# A helical minibinder against a Streptomyces I36 protein

The target was a Streptomyces protein of peptidase inhibitor family I36, possibly a single domain of the full protein. The site consisted mostly of loops, with small contributions from a helix and a strand.

Target sequence: MKKSRLGALAMTGAATVAMMGLATAPAQAGTAGYNLCAQATSSVYNSLCLYYNSNQEGSFAAFTRNVADLEPWIFGHIGTPNSAGQGQGVKNNAASAANPGDNCWRVYFNSNYAGASDYIGDSGYRQLIHTYNENASVKAC

Starting binder, 63 residues: MTKEELKSLFIFAVDFGKEEEAQKLLTELKKVLSPEEFAEFKSKMKGIVKDASEKAKKIYENM

This is the structural model for those sequences.
Amino acid sequence: MKKSRLGALAMTGAATVAMMGLATAPAQAGTAGYNLCAQATSSVYNSLCLYYNSNQEGSFAAFTRNVADLEPWIFGHIGTPNSAGQGQGVKNNAASAANPGDNCWRVYFNSNYAGASDYIGDSGYRQLIHTYNENASVKAC
Amino acid sequence: MTKEELKSLFIFAVDFGKEEEAQKLLTELKKVLSPEEFAEFKSKMKGIVKDASEKAKKIYENM
């Protein structure tokens, strides 16, 4: 199953959130998936979600700690608008991320927090750019 | 709730060390997974808890 490239063209949720602040606009792409992450992780403040599709869409996995090798993790949470990718492995297969906490996270290209990375700031959500479909570890900061 | 959603909730509870919640979810998983599916999932959990806390490892050991 090929991931949609349309998600790669979508702006990150962080950029969309900034525009909403300026214009008090309705929810933008990515907000629904971000809210699902926040709900799923509400018992563990400072968690990260990784999504199968761009724009915080599709099934996702949630992480409560640093993970040096994503290999055994799966996408299992019900996503929006559908649960595309559910049951598939996370490693090298995530397109976007959300951080509903007040820390930061990095998603890394290689295992053991090595290689190129994407930064997700507090209350942020974004497309993965440097680690799009090439993600092997995650670390809180 | 699908099998895959139950698995993800269980992974999250184990990883966070919520033993009571993990046990409740395990009970539900045993109702919906065949013995073969459960063995496969338990094998996957071994990889997940490998570098996790001692609390998470203890929960895994009691699966």

In the starting model, binder helix 1 ran from target Gln86 and Gly87, along the loop spanning Trp73 to Ile78, to a patch formed by Thr41, Val44, Ala62 and Thr64 beside Arg65. Binder helix 3 met target Arg65, Pro72, Trp73 and Ile74. All structures and effects on binding were computed, and none has been checked by experiment. Each candidate carried one substitution in the best design so far, called the template, and was compared with it.

## The patch at target Val44

The first candidate, Phe16Val in binder helix 1, was predicted to be strongly beneficial. Phenylalanine had rested against target Val44, whereas valine lay against both Val44 and Thr64. A compact, branched side chain probably fitted this patch better than a large ring while keeping the contact nonpolar. This candidate became the template.

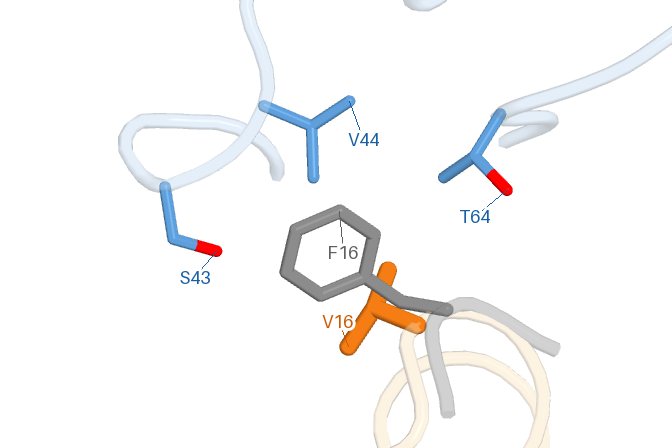
Binder Phe16Val beside target Ser43, Val44 and Thr64, with the old side chain in gray, the new one in orange and target residues in blue. The close-ups each come from a single predicted structure, whose polar contacts are dashed; only those that persist from model to model count as bonds in the text.

## Around target Arg65

Asp51His, in the binder loop after helix 3, was predicted to be neutral. Aspartate and histidine each only grazed target Arg65, which suggested that the negative charge had contributed little despite the nearby arginine. The template kept Asp51.

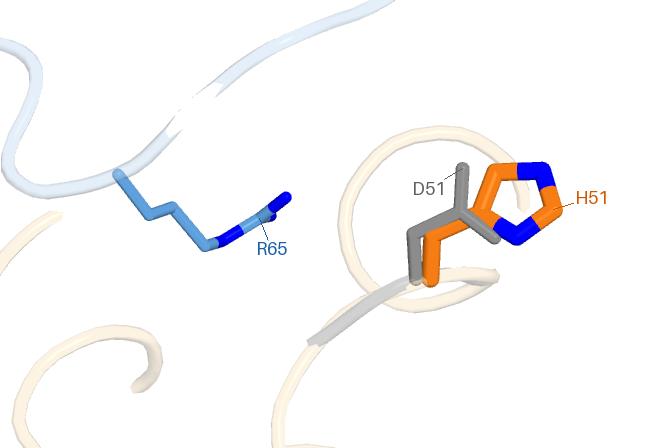
Binder Asp51His, shown with target Arg65.

In binder helix 3, Val49Trp was computed to be highly unfavorable. Valine had made marginal contact with target Arg65, and tryptophan found no consistent partner on the target. Binder Lys44 also lost its contact with target Ile74, so the bulky ring may have disturbed the seating of the helix.

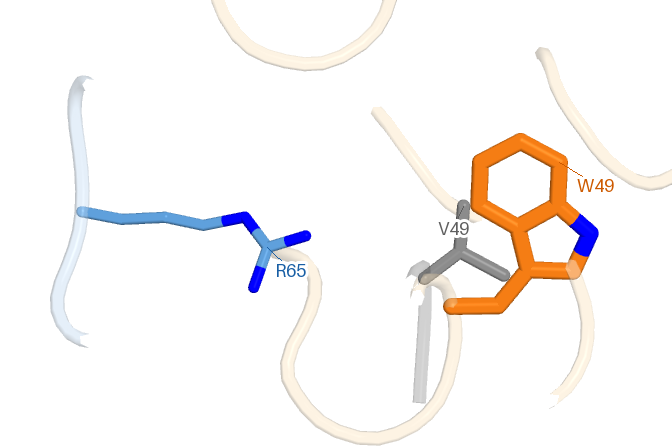
Binder Val49Trp near target Arg65.

The neighboring substitution Ile48Lys was predicted to be very harmful. Isoleucine had lain against target Pro72 and Trp73 while its backbone formed a hydrogen bond to Arg65. With lysine, the binder could not be placed reliably. A flexible, charged side chain was probably a poor replacement for hydrocarbon against those rings.

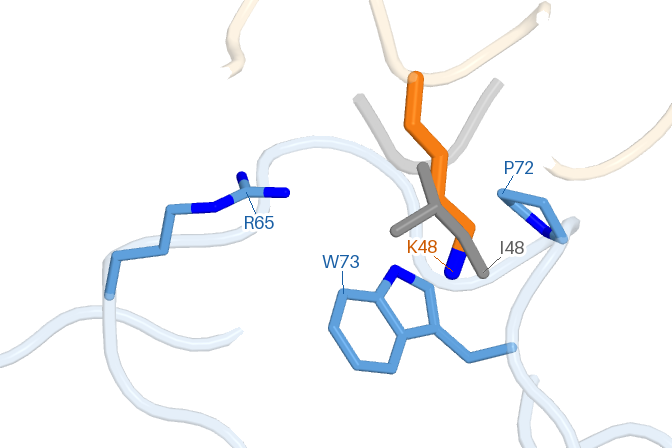
Binder Ile48Lys laid onto the template's pose, with target Arg65, Pro72 and Trp73.

Asp15Leu, in binder helix 1, was predicted to be strongly deleterious. The aspartate had formed a hydrogen bond with target Thr64 and rested against Arg65 in a salt bridge. Leucine has a similar branched shape but can make neither polar interaction, which may explain why no dependable model of the complex emerged.

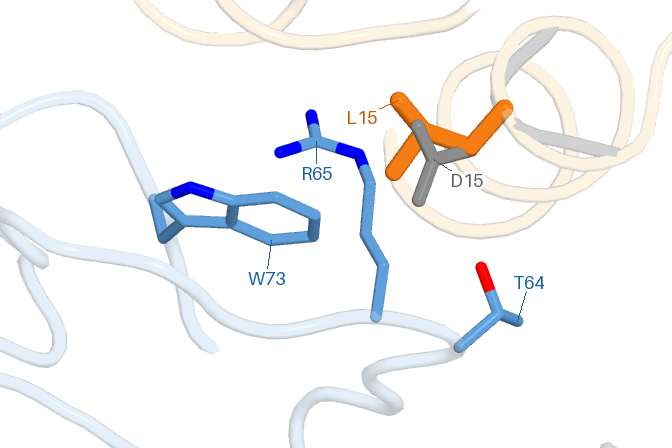
Binder Asp15Leu overlaid on the template's pose, beside target Thr64, Arg65 and Trp73.

The loop substitution Asp51Pro was computed to be very unfavorable. The light touch of binder Asp51 on target Arg65 disappeared, proline made no lasting contact, and the binder sat differently on the target. Since histidine had been tolerated here, proline's restriction of the backbone was a likelier cause than loss of the charge.

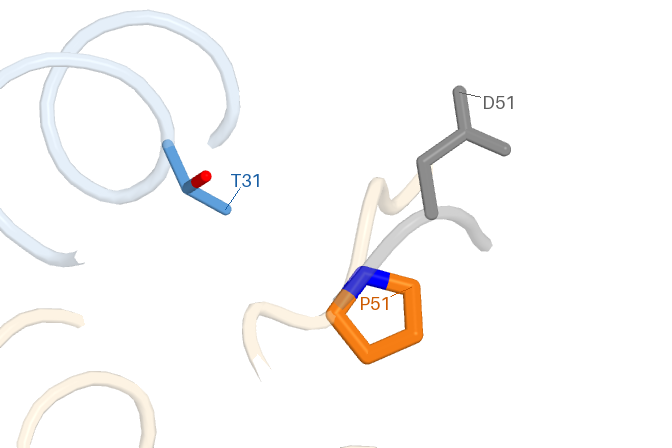
Binder Asp51Pro with target Thr31, the template being laid onto the candidate's pose.

## Along binder helix 1

Lys7Leu was predicted to be harmful. Both binder side chains leaned on target Ile74, so the contacts did not explain the result. Lysine can offer its hydrocarbon stem to a nonpolar neighbor while keeping its charged tip in water, and that combination may have suited this position.

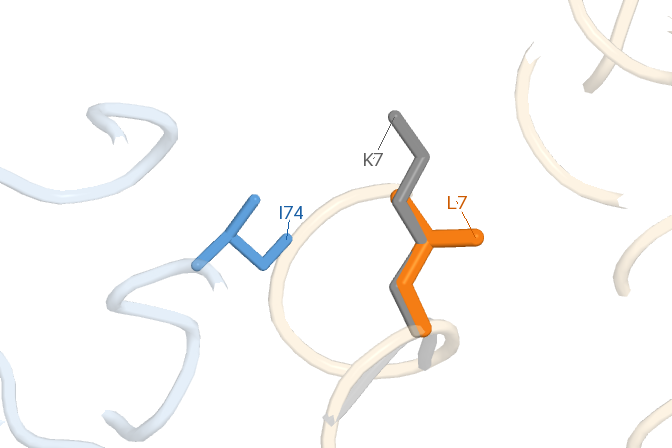
Binder Lys7Leu next to target Ile74.

Reversing a binder charge with Asp15Arg was predicted to be severely deleterious. Where aspartate had paired with target Arg65 and bonded to Thr64, arginine left the binder's placement uncertain. The longer, positive side chain would be expected to repel Arg65, although the leucine candidate suggested that losing the aspartate was costly in itself.

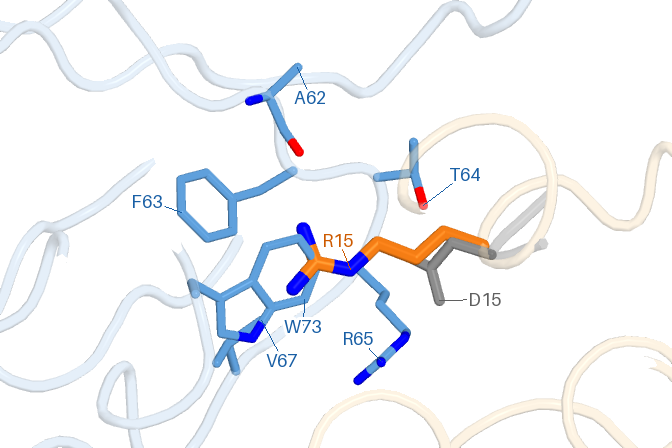
Binder Asp15Arg laid onto the template's pose, among target residues including Thr64, Arg65 and Trp73.

The candidate carrying Phe12Tyr was computed to be unfavorable. Tyrosine retained the phenylalanine's contacts with target Thr41, Val44, Ala62 and Thr64, and added hydrogen bonds to target Ser47 and the Thr41 backbone. A hydroxyl must give up water to enter an interface, and the new bonds may not have repaid that cost or the room it required.

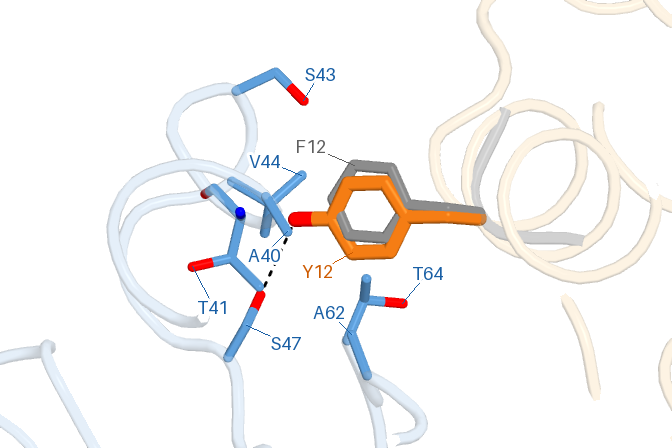
Binder Phe12Tyr with target Thr41, Val44, Ser47, Ala62 and Thr64.

Near the start of the helix, Glu5Asp was predicted to be very harmful. Both binder residues touched target Ile78 and made a backbone-to-backbone hydrogen bond with Gly76. Aspartate added a hydrogen bond to the Ile78 backbone, and binder Leu9 came into contact with target His77. These gains left the outcome unexplained, and showed that keeping the charge and adding contacts did not ensure a better prediction.

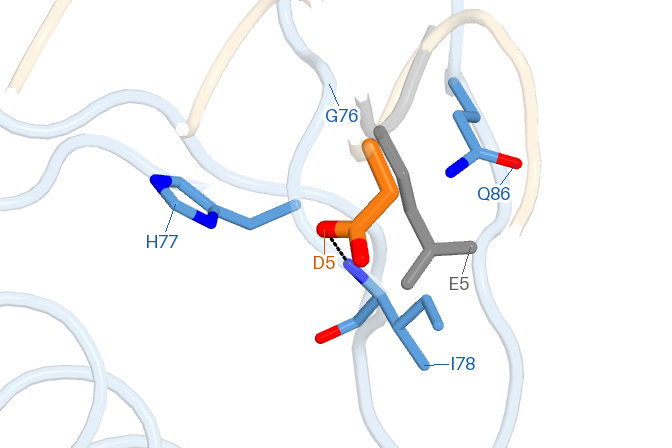
Binder Glu5Asp beside target Gly76, His77, Ile78 and Gln86.

## The surface around target Thr64 and Trp73

Ile48Glu, in binder helix 3, was computed to be strongly unfavorable. Isoleucine had covered target Pro72 and Trp73, while the glutamate candidate had no well-defined position, even with target Arg65 close by as a possible partner. Both charges had now fared badly at this position, which pointed to a need for nonpolar surface.

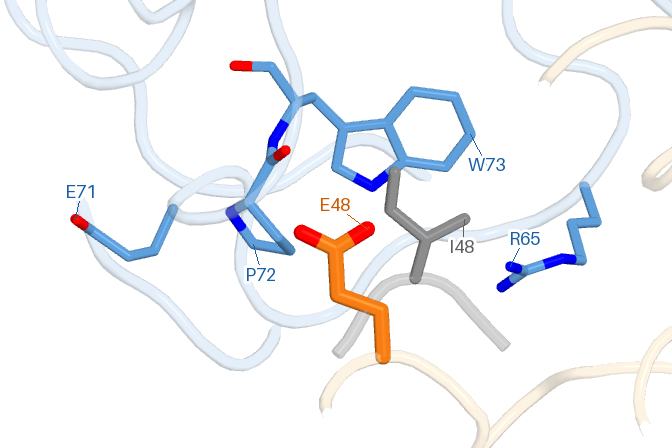
Binder Ile48Glu overlaid on the template's pose, with target Arg65, Glu71, Pro72 and Trp73.

Removing a ring from binder helix 1 with Phe12Ala was predicted to be highly deleterious. Phenylalanine had spanned target Thr41, Val44, Ala62 and Thr64, and without it the complex could not be modeled with confidence. A methyl group was presumably too small to cover the patch. Taken with the tyrosine result, this suggested a preference for a large side chain without a polar tip.

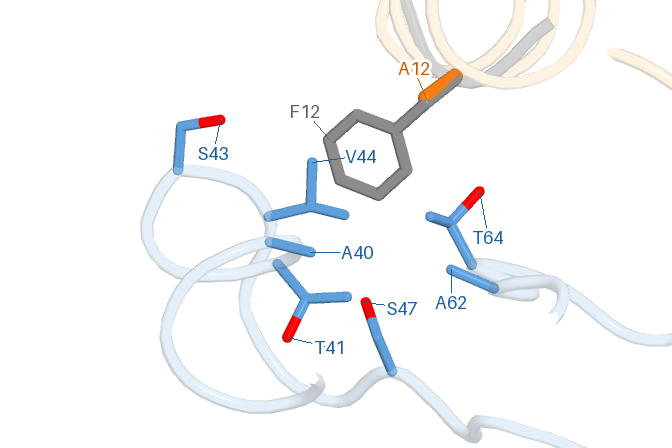
Binder Phe12Ala among target residues including Thr41, Val44, Ala62 and Thr64.

One turn along that helix, Asp15Gly was predicted to be severely harmful. Glycine had no side chain to offer target Thr64 or Arg65, and no reliable arrangement was found. It may also have loosened the helix, but the loss shared by the leucine, arginine and glycine candidates was the carboxylate facing Arg65.

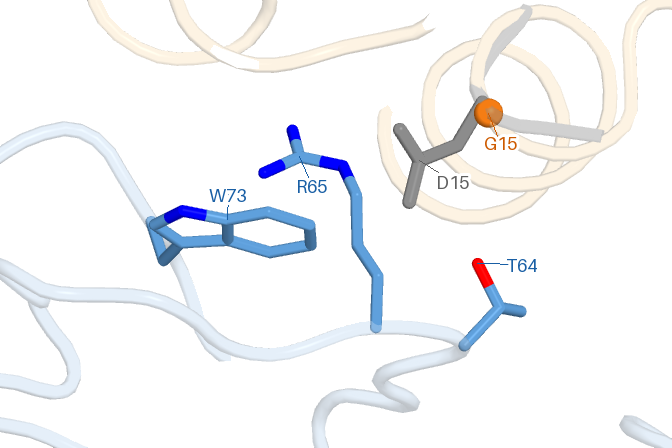
Binder Asp15Gly laid onto the template's pose, near target Thr64, Arg65 and Trp73.

Val49Pro was computed to be highly unfavorable. Binder Val49 had only brushed target Arg65, yet replacing it left the binding arrangement unresolved. Proline lacks the amide hydrogen used in helical hydrogen bonds and could have distorted helix 3 next to binder Ile48. As with tryptophan, the likely damage was to the binder's own structure.

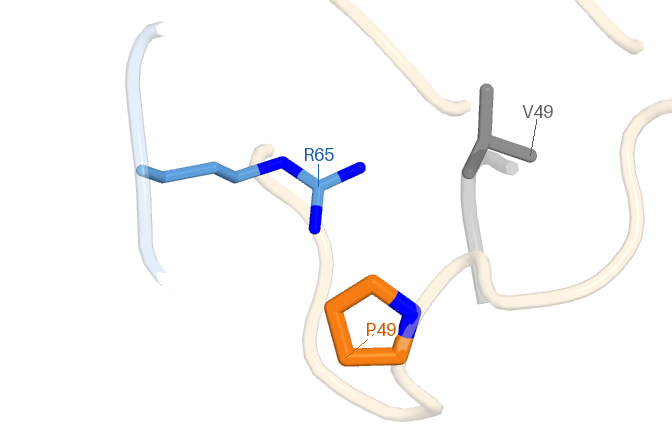
Binder Val49Pro overlaid on the template's pose, with target Arg65.

## The edges of the interface

Glu4Leu, early in binder helix 1, was predicted to be strongly deleterious. Leucine lay against target Gln86 and Gly87 as glutamate had, but binder Thr2 lost its hydrogen bond to Gln86. A hydrophobic residue may have suited this polar edge poorly and shifted the binder's amino terminus.

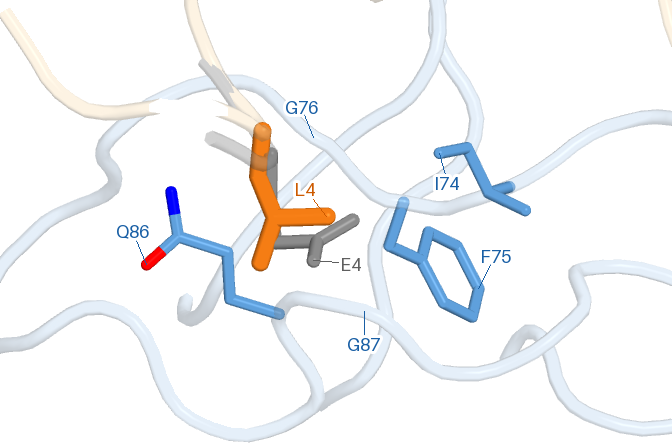
Binder Glu4Leu with target Ile74, Phe75, Gly76, Gln86 and Gly87.

Gly47Leu, in binder helix 3, was predicted to be helpful. Glycine had scarcely reached target Pro72, whereas leucine settled against its ring. Elsewhere, binder Asp15 no longer packed against target Arg65, though their salt bridge remained. The gain plausibly came from the added nonpolar contact, perhaps aided by leucine's greater preference for helices. This candidate became the template, carrying both Val16 and Leu47.

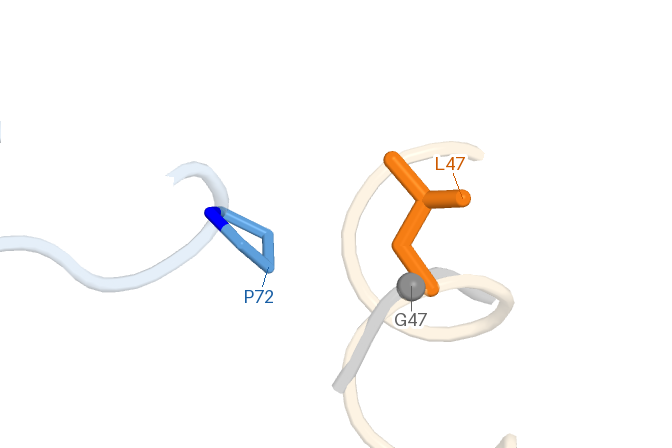
Binder Gly47Leu next to target Pro72.

On that template, the reversion Val16Phe was computed to be very unfavorable. Binder Val16 had touched target Val44 and Thr64, and phenylalanine again reached only Val44. Binder Asp15 regained a hydrogen bond to target Thr64 and its packing against Arg65, but these evidently did not compensate. The result agreed with the first candidate, and Val16 was kept.

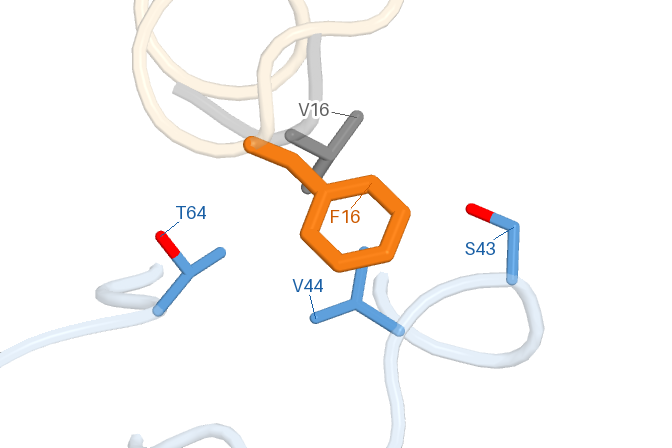
Binder Val16Phe beside target Ser43, Val44 and Thr64.

## The whole interface

The best design combined Phe16Val and Gly47Leu. It was predicted to be far better than the starting binder, and its interface was modeled with confidence.

Final binder sequence: MTKEELKSLFIFAVDVGKEEEAQKLLTELKKVLSPEEFAEFKSKMKLIVKDASEKAKKIYENM

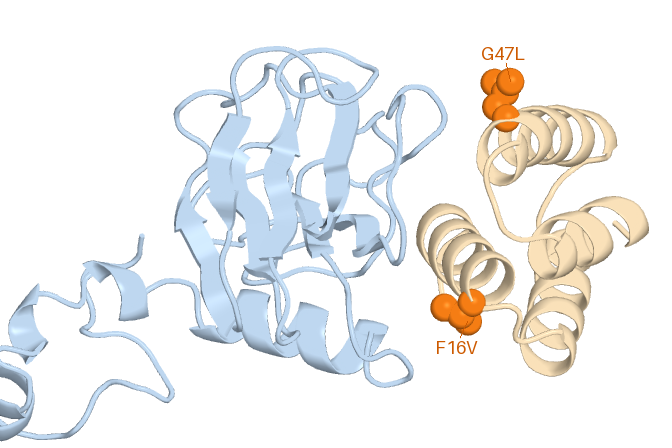
The final complex, with the target in pale blue, the binder in pale orange and the side chains from Phe16Val and Gly47Leu as orange spheres.

The predictions favored an interface built on binder Phe12, Asp15 and Ile48. Position 12 called for a nonpolar ring across target Thr41, Val44, Ala62 and Thr64, position 15 for an acidic side chain paired with target Arg65, and position 48 for a hydrophobic one against target Pro72 and Trp73. Around them, the models preferred a compact valine at binder position 16, against target Val44 and Thr64, and leucine at position 47, against target Pro72. Along the target loops, they favored keeping binder Glu4, Glu5 and Lys7, all with long, charged side chains.

The predictions disfavored a charge at binder position 48, loss of the aspartate at 15, alanine or tyrosine at 12, and phenylalanine at 16. They also argued against leucine at 4 or 7 and a shorter acid at 5. Even where the binder hardly met the target, they favored avoiding tryptophan at 49 and proline at 49 or 51, probably because those positions helped hold the contacting residues in place.